Nanobody designs against a Lachnospiraceae HEAT repeat protein

Target, a HEAT repeat domain-containing protein from a Lachnospiraceae bacterium: MNLSKDLFLRYFSNKITQNELYVSIGVNDIEFEHFLLTELIHAYKQEDAEMIEYLIFTIFLAEEKLNIASFLDILNKLILCRWHKKHEDIALLLQKIRISESVEYLYKAVFLKPAYLEWDDNYAFEKKCIHAIAKCGNQEAVDKLKLLATNKNKIIRLCAEQQLQKVQNSIYL

Starting nanobody: DVQLVESGGGLVQPGGSLRLSCAASESIRSIFLIAWYRQGPGEQRELVAVIYQSGFTRYADSVKGRFTISRDNAKNMVYLLMSNLRPEDTAVYYCNRDTSGPWGQGTQVTVSS

Computed backbone of the complex, before any changes:
């Protein structure tokens, strides 16, 4: 186990505080954000699903100290990777970021069908992607929602129709 | 593997300006981030500024409002424009990318009256 994983395991298990984590890695808030981002990029390149899990959880735990828009580019890549199990959490983060560059990635993610989610009859991941697209609220988001509103799957189609209506009502208001 | 070479350092008076360059051997378009770091005499290397693939930027508090990071994907260049320089900005400046890799030689910036 490398030092980074052991450190995060202790943090997750409440064996060290966030301040103790900062002291251990010798960083302030922006350096901590930069550290998390570089570790996430490294885990992406190594296809390290375990480290993705730790790092995504850490982003939620420390969200108030982070500018989560800094994670936009790596999260857009990760949501299309089939080898980890954090797709729903990444969709939620992208919804909070609300930057339109994610729309194409979120649209593709609706069709990804990761193996660990194939049994989900509620399509929770796909719904989260559709909600995140709608939050971007731009013309590309409207166009993608229109395409999804013609989807053969009733749950996806209904979710897209509802979100499209919300986005279009907001534009006219 | 992308190699990054720093240049543009020099001696400058307090309040002066300087532009550092980070030249990449290959395309930087797909690189998630490139950052500038600095290391002063007897100090640890510290983060100065970051530019992301999307063009978004982040700055250390000590340089906000004085430094501007930018990238030119067509020329495979990243720049650090330093304005209103202070003696405490004296350091060797390094650029590096989103992965663990060897540090370059850096470029010396000296702010001296």
């Amino acid at each position: 186990m490398n030092l980074s994983k052991d450190l995060f395991l202790r943090y997750f298990s409440n064996k060290i505080t966030q301040n103790e984590l900062y002291v251990s890695i010798g960083v302030n808030d922006i350096e901590f954000e930069h550290f998390l981002l570089t570790e996430l990029i490294h885990a992406y390149k190594q296809e390290d699903a375990e480290m993705i899990e730790y790092l995504i959880f850490t982003i939620f735990l420390a969200e108030e100290k982070l500018n989560i828009a800094s994670f936009l580019d790596i999260l857009n890549k990760l949501i299309l990777c089939r080898w980890h199990k954090k797709h729903e959490d990444i969709a939620l983060l992208l919804q909070k970021i609300r930057i339109s560059e994610s729309v194409e990635y979120l649209y593709k993610a609706v069709f990804l069908k990761p193996a660990y989610l194939e049994w989900d009859d509620n399509y929770a991941f796909e719904k989260k992607c559709i909600h995140a697209i709608a939050k971007c609220g731009n013309q590309e988001a409207v166009d993608k929602l229109k395409l999804l509103a013609t989807n053969k799957n009733k749950i996806i189609r209904l979710c897209a129709e509802q979100q499209l209506q919300k986005v279009q009502n907001s534009i006219y208001l | 593997d992308v190699q990054l070479v720093e240049s543009g350092g020099g001696l400058v008076q307090p309040g002066g300006s300087l532009r550092l360059s980070c030249a990449a051997s290959e395309s930087i378009r797909s690189i998630f981030l490139i950052a500038w770091y600095r290391q002063g005499p007897g100090e640890q290397r510290e983060l100065v500024a970051v530019i992301y693939q999307s063009g978004f930027t982040r700055y250390a508090d000590s340089v906000k409002g004085r430094f501007t990071i930018s990238r030119d994907n067509a020329k495979n260049m990243v720049y650090l424009l330093m304005s209103n320089l202070r003696p405490e900005d004296t350091a060797v400046y390094y650029c590096n990318r989103d992965t663990s890799g060897p540090w370059g030689q850096g470029t010396q910036v000296t702010v001296s009256s």

The site was mostly helical. It included target H34, L37 and I41, with charged E33 and K45 on either side, and a second stretch from N67 to K77. Residues were numbered sequentially along each chain, not by an antibody scheme. All structures and binding effects here were model predictions, and experiments might show something different. Each design was made from and compared with the reference, the best sequence so far, initially the starting nanobody.

The first design was R58->Y in CDR2, where the arginine lay against target I30 and formed a salt bridge with E33. Introducing it gave much looser predicted binding. The nanobody found no reliable placement, probably because a neutral ring could not replace the charge pairing with E33.

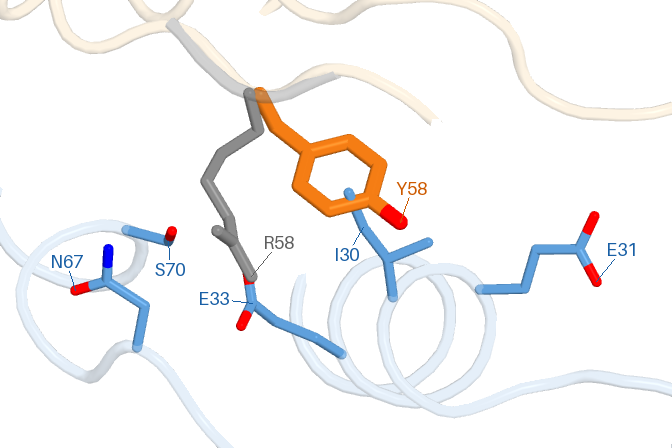
R58->Y laid onto the reference pose near target I30, E33 and N67, with the old side chain gray, the new one orange and target residues blue. Only one of the repeated predictions is pictured each time, with dashes for its possible hydrogen bonds; a bond that most other predictions lack is treated as absent in the text.

D98->W changed a CDR3 aspartate that touched target I41 and paired with K45. For predicted binding, it was very harmful. No dependable pose emerged. The large indole may not have fitted there, though its bulk could not be separated from the loss of charge.

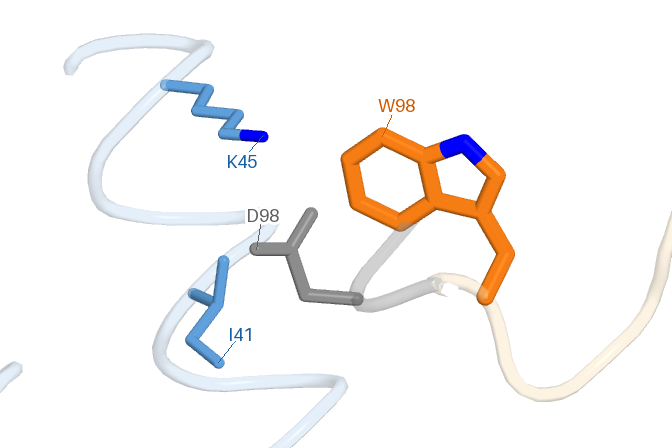
D98->W laid onto the reference pose beside target I41 and K45.

S54->D and F56->T came together in CDR2. S54 had a backbone hydrogen bond to target D73, and F56 rested on N67, A69 and S70. In summary, the pair was a large predicted setback. The pose became uncertain. A new carboxylate might have repelled D73, and threonine offered less nonpolar surface, but neither change could be blamed individually.

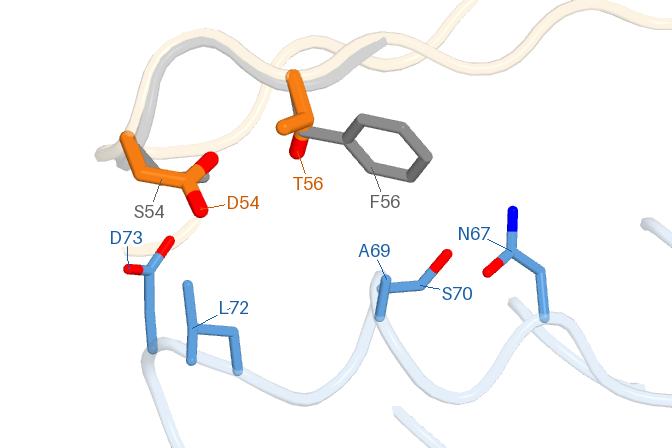
S54->D and F56->T laid onto the reference pose near target N67, A69, S70 and D73.

F56->S alone replaced that same ring over target N67, A69 and S70. With it, the model predicted far weaker binding. Again the complex had no convincing arrangement, suggesting that a small polar side chain left this patch poorly covered.

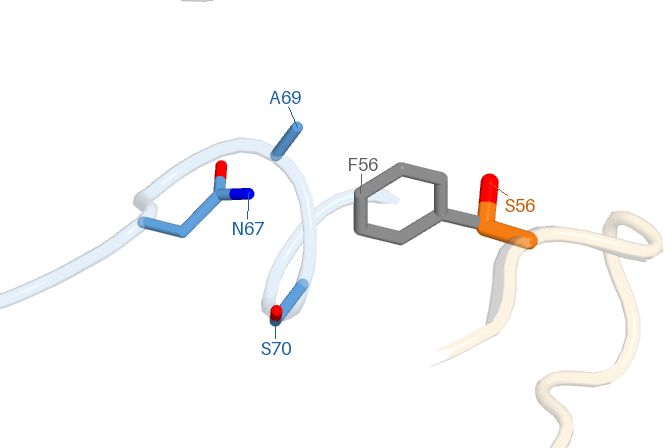
F56->S laid onto the reference pose by target N67, A69 and S70.

Y52->A changed the CDR2 tyrosine that sat against target L37 and S70. For modelled binding, this was harmful. The nanobody adopted a different pose, with A52 touching the target's Y54. A methyl group, offering little packing and no hydrogen bond, probably could not hold the original arrangement.

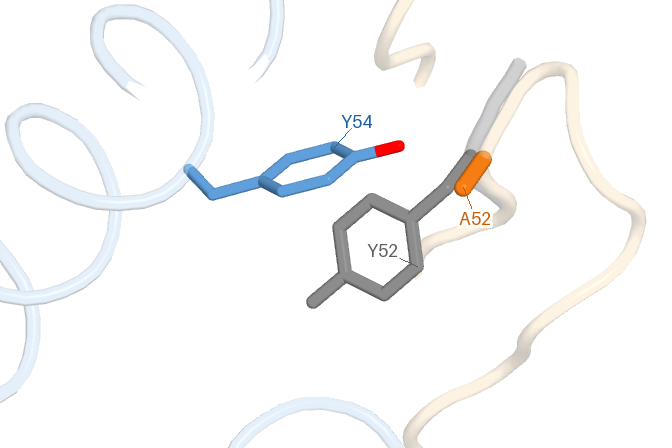
Y52->A near target Y54, with the old binder laid onto the new pose.

F56->G removed the side chain facing target N67, A69 and S70. The computed result was a major setback. G56 made no consistent contact with the target, and glycine may also have made the loop more flexible.

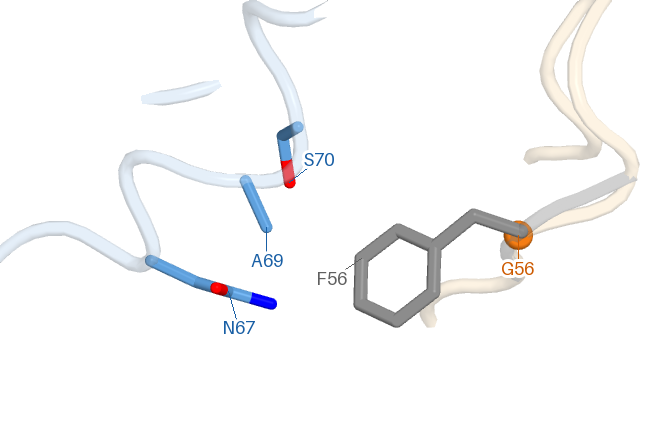
F56->G beside target N67, A69 and S70.

F56->I put a branched aliphatic group in place of the ring on target N67, A69 and S70. Introducing it gave tighter predicted binding, and this design became the reference. I56 touched only A69, so the contacts alone did not explain the gain. Taken with serine and glycine, the result suggested that the position needed hydrophobic bulk, and that isoleucine's shape fitted better than a flat ring.

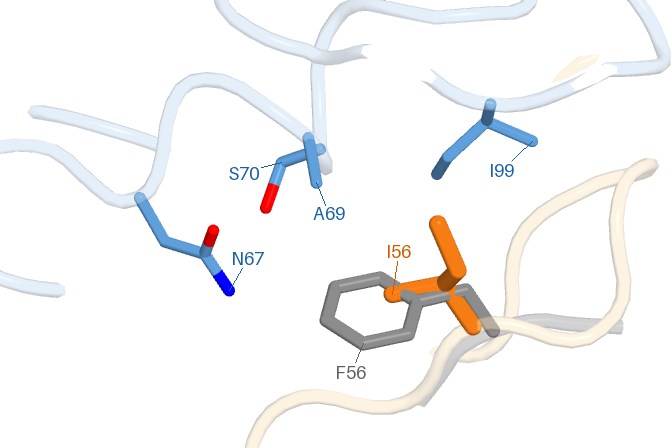
F56->I with target N67, A69, S70 and I99.

S100->R changed a CDR3 serine that had no lasting target contact. For predicted binding, it was beneficial, and it joined I56 in the reference. R100 formed a salt bridge with target E39 and lay against H42. Meanwhile, binder D98 lost its contacts with I41 and K45, and binder T99 came away from K45. Reaching a new acidic partner apparently outweighed those losses, so the earlier D98 salt bridge was not indispensable.

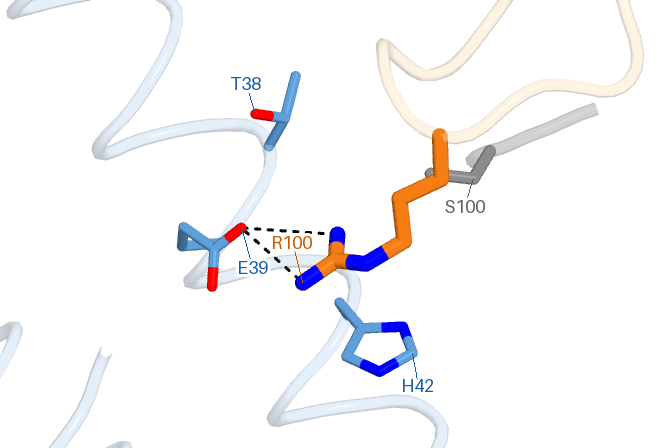
S100->R with target T38, E39 and H42.

L33->F was in CDR1, where the leucine nestled against target H34, L37 and I41. It came out as a neutral change in the predictions and was not kept. F33 touched the same residues, while binder D98 and R100 gained hydrogen bonds to target H42 without a net benefit. The patch seemed to accept either hydrophobic side chain.

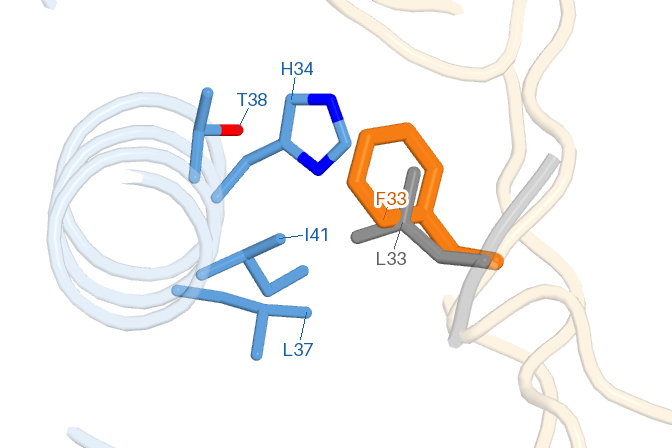
L33->F against target H34, L37, T38 and I41.

I31->V shortened a CDR1 residue with no regular hold on the target. With it, predicted binding stayed about level, and the reference stood. V31 made no persistent contact either, which probably explained why losing one carbon mattered so little.

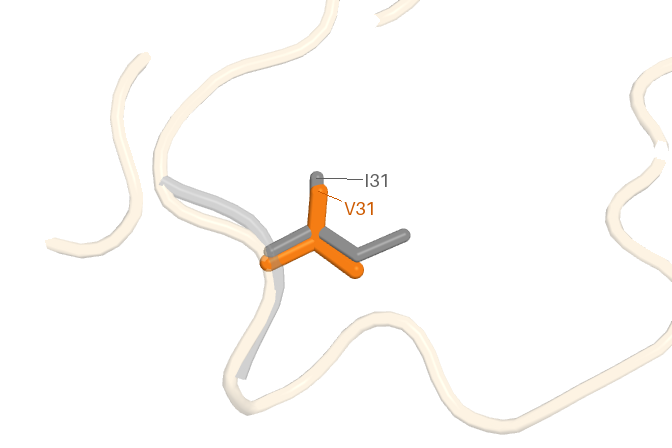
I31->V, with no target residue close enough to be drawn.

Y52->M and S54->K were combined, replacing the tyrosine on target L37 and S70 and the serine whose backbone bonded to D73. For modelled binding, the pair was very harmful. No trustworthy pose remained, even though lysine might have been expected to suit the acidic D73. Crowding at 54 or poorer support from flexible methionine were both possible, and the design did not distinguish them.

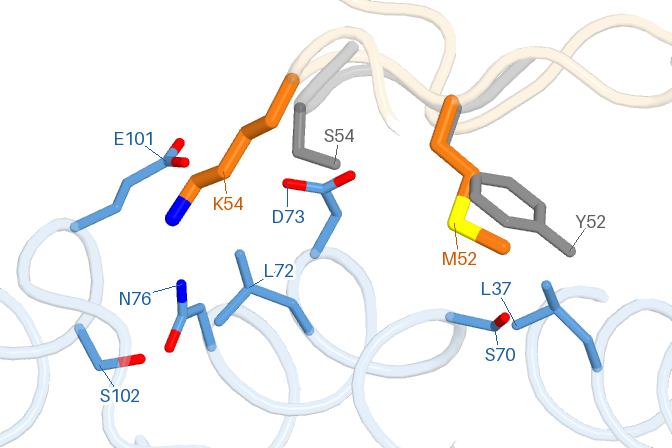
Y52->M and S54->K laid onto the reference pose near target L37, S70, D73 and E101.

R97->K changed a CDR3 arginine that sat close to the like-charged target K45. In summary, it was predicted to be neutral, and R97 was retained. K97 was also positive and still near K45, so any repulsion presumably remained.

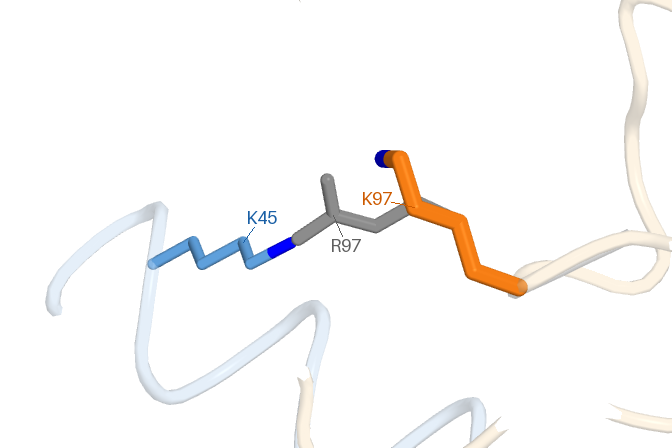
R97->K near target K45.

F32->Y added a hydroxyl to the CDR1 ring that fitted among target I41, Y44, D73, I74 and K77. Introducing it gave much weaker predicted binding. The model could no longer place the nanobody with confidence. The pocket was likely too snug for the extra oxygen, or buried it without a suitable hydrogen-bonding partner.

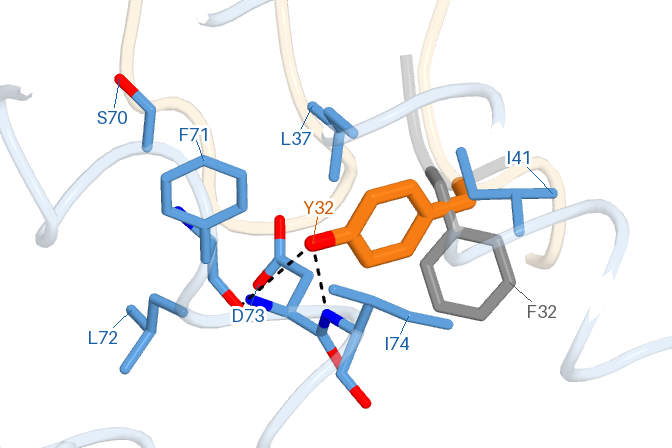
F32->Y among target L37, I41, S70, D73 and I74.

Y52->T and Q53->M came together in CDR2. Y52 lay on target L37 and S70, while Q53 touched D73 and bonded to it through the backbone. For predicted binding, the pair was beneficial, and both changes entered the reference. T52 gave up the tyrosine's packing for a hydrogen bond to D73, and M53 kept the glutamine's contacts. Binder S54 added a side-chain hydrogen bond to D73, I56 reached target L72, and framework L47 reached target E31. Threonine, with a hydroxyl that alanine and methionine lacked, may have let the loop settle around D73, but neither change was tested alone.

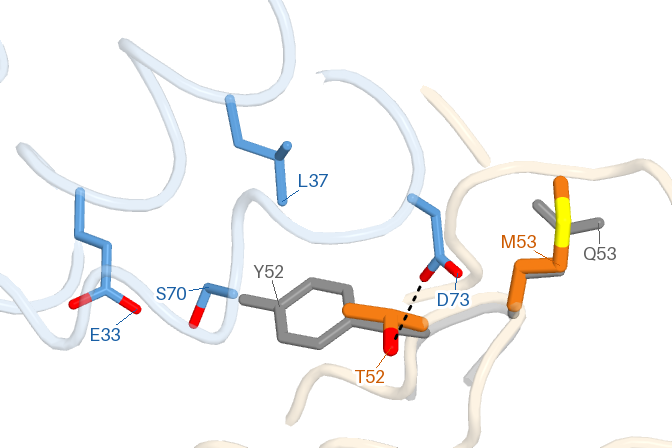
Y52->T and Q53->M with target E33, L37, S70 and D73.

S54->L replaced the serine that now bonded to target D73 through both backbone and side chain. The computed result was a large setback. L54 kept the backbone bond and pressed against L72, D73 and E101, but the side-chain bond was gone, as was the contact of binder L47 with target E31. Nonpolar bulk between acidic residues was probably a poor exchange for a small hydroxyl.

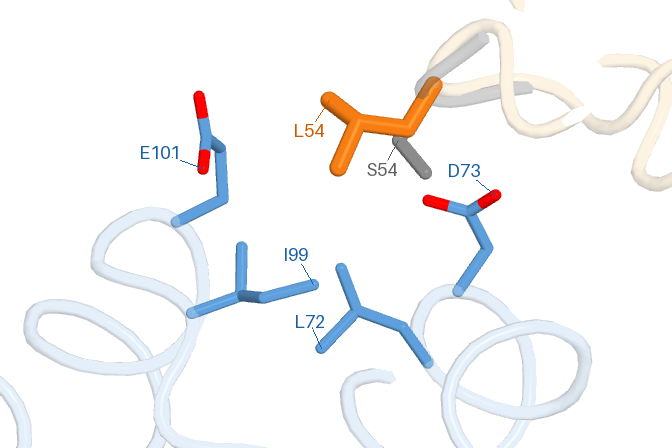
S54->L with target L72, D73, I99 and E101.

The best design overall carried Y52->T, Q53->M, F56->I and S100->R. It was predicted to bind far better than the start, with a confidently modelled interface.

Final nanobody: DVQLVESGGGLVQPGGSLRLSCAASESIRSIFLIAWYRQGPGEQRELVAVITMSGITRYADSVKGRFTISRDNAKNMVYLLMSNLRPEDTAVYYCNRDTRGPWGQGTQVTVSS

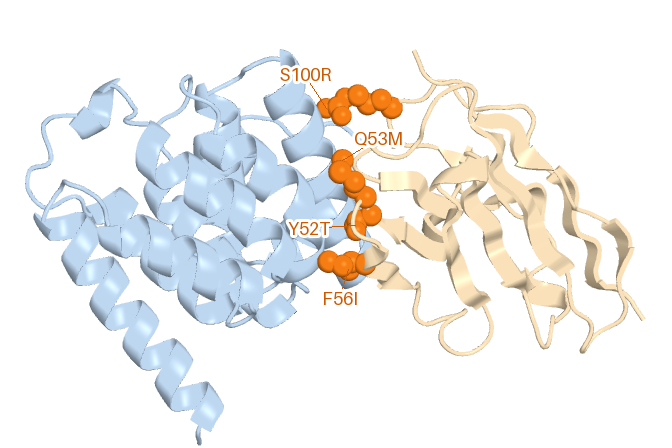
The whole final complex, with the target pale blue, the binder pale orange and side chains that differ from the start as orange spheres.

For this target, the predictions favored a hydrophobic center with well-matched polar groups around it. Binder F32 filled the pocket by target I41, Y44 and I74, and leucine or phenylalanine at 33 covered H34, L37 and I41. Framework Y37 and L47 and CDR2 V50 also met target H34, though they were never varied. Around target D73, the predictions favored small hydroxyl side chains at binder 52 and 54, accompanied by M53. They also favored isoleucine at 56 against target A69 and L72, and arginines at 58 and 100 to pair with target E33 and E39. Conservative changes at binder 31 and 97 mattered little.

The predictions argued against tyrosine at binder 32 or 58, alanine at 52, serine or glycine at 56, and tryptophan at 98. Every replacement of S54 also fared poorly, although only leucine was tested alone.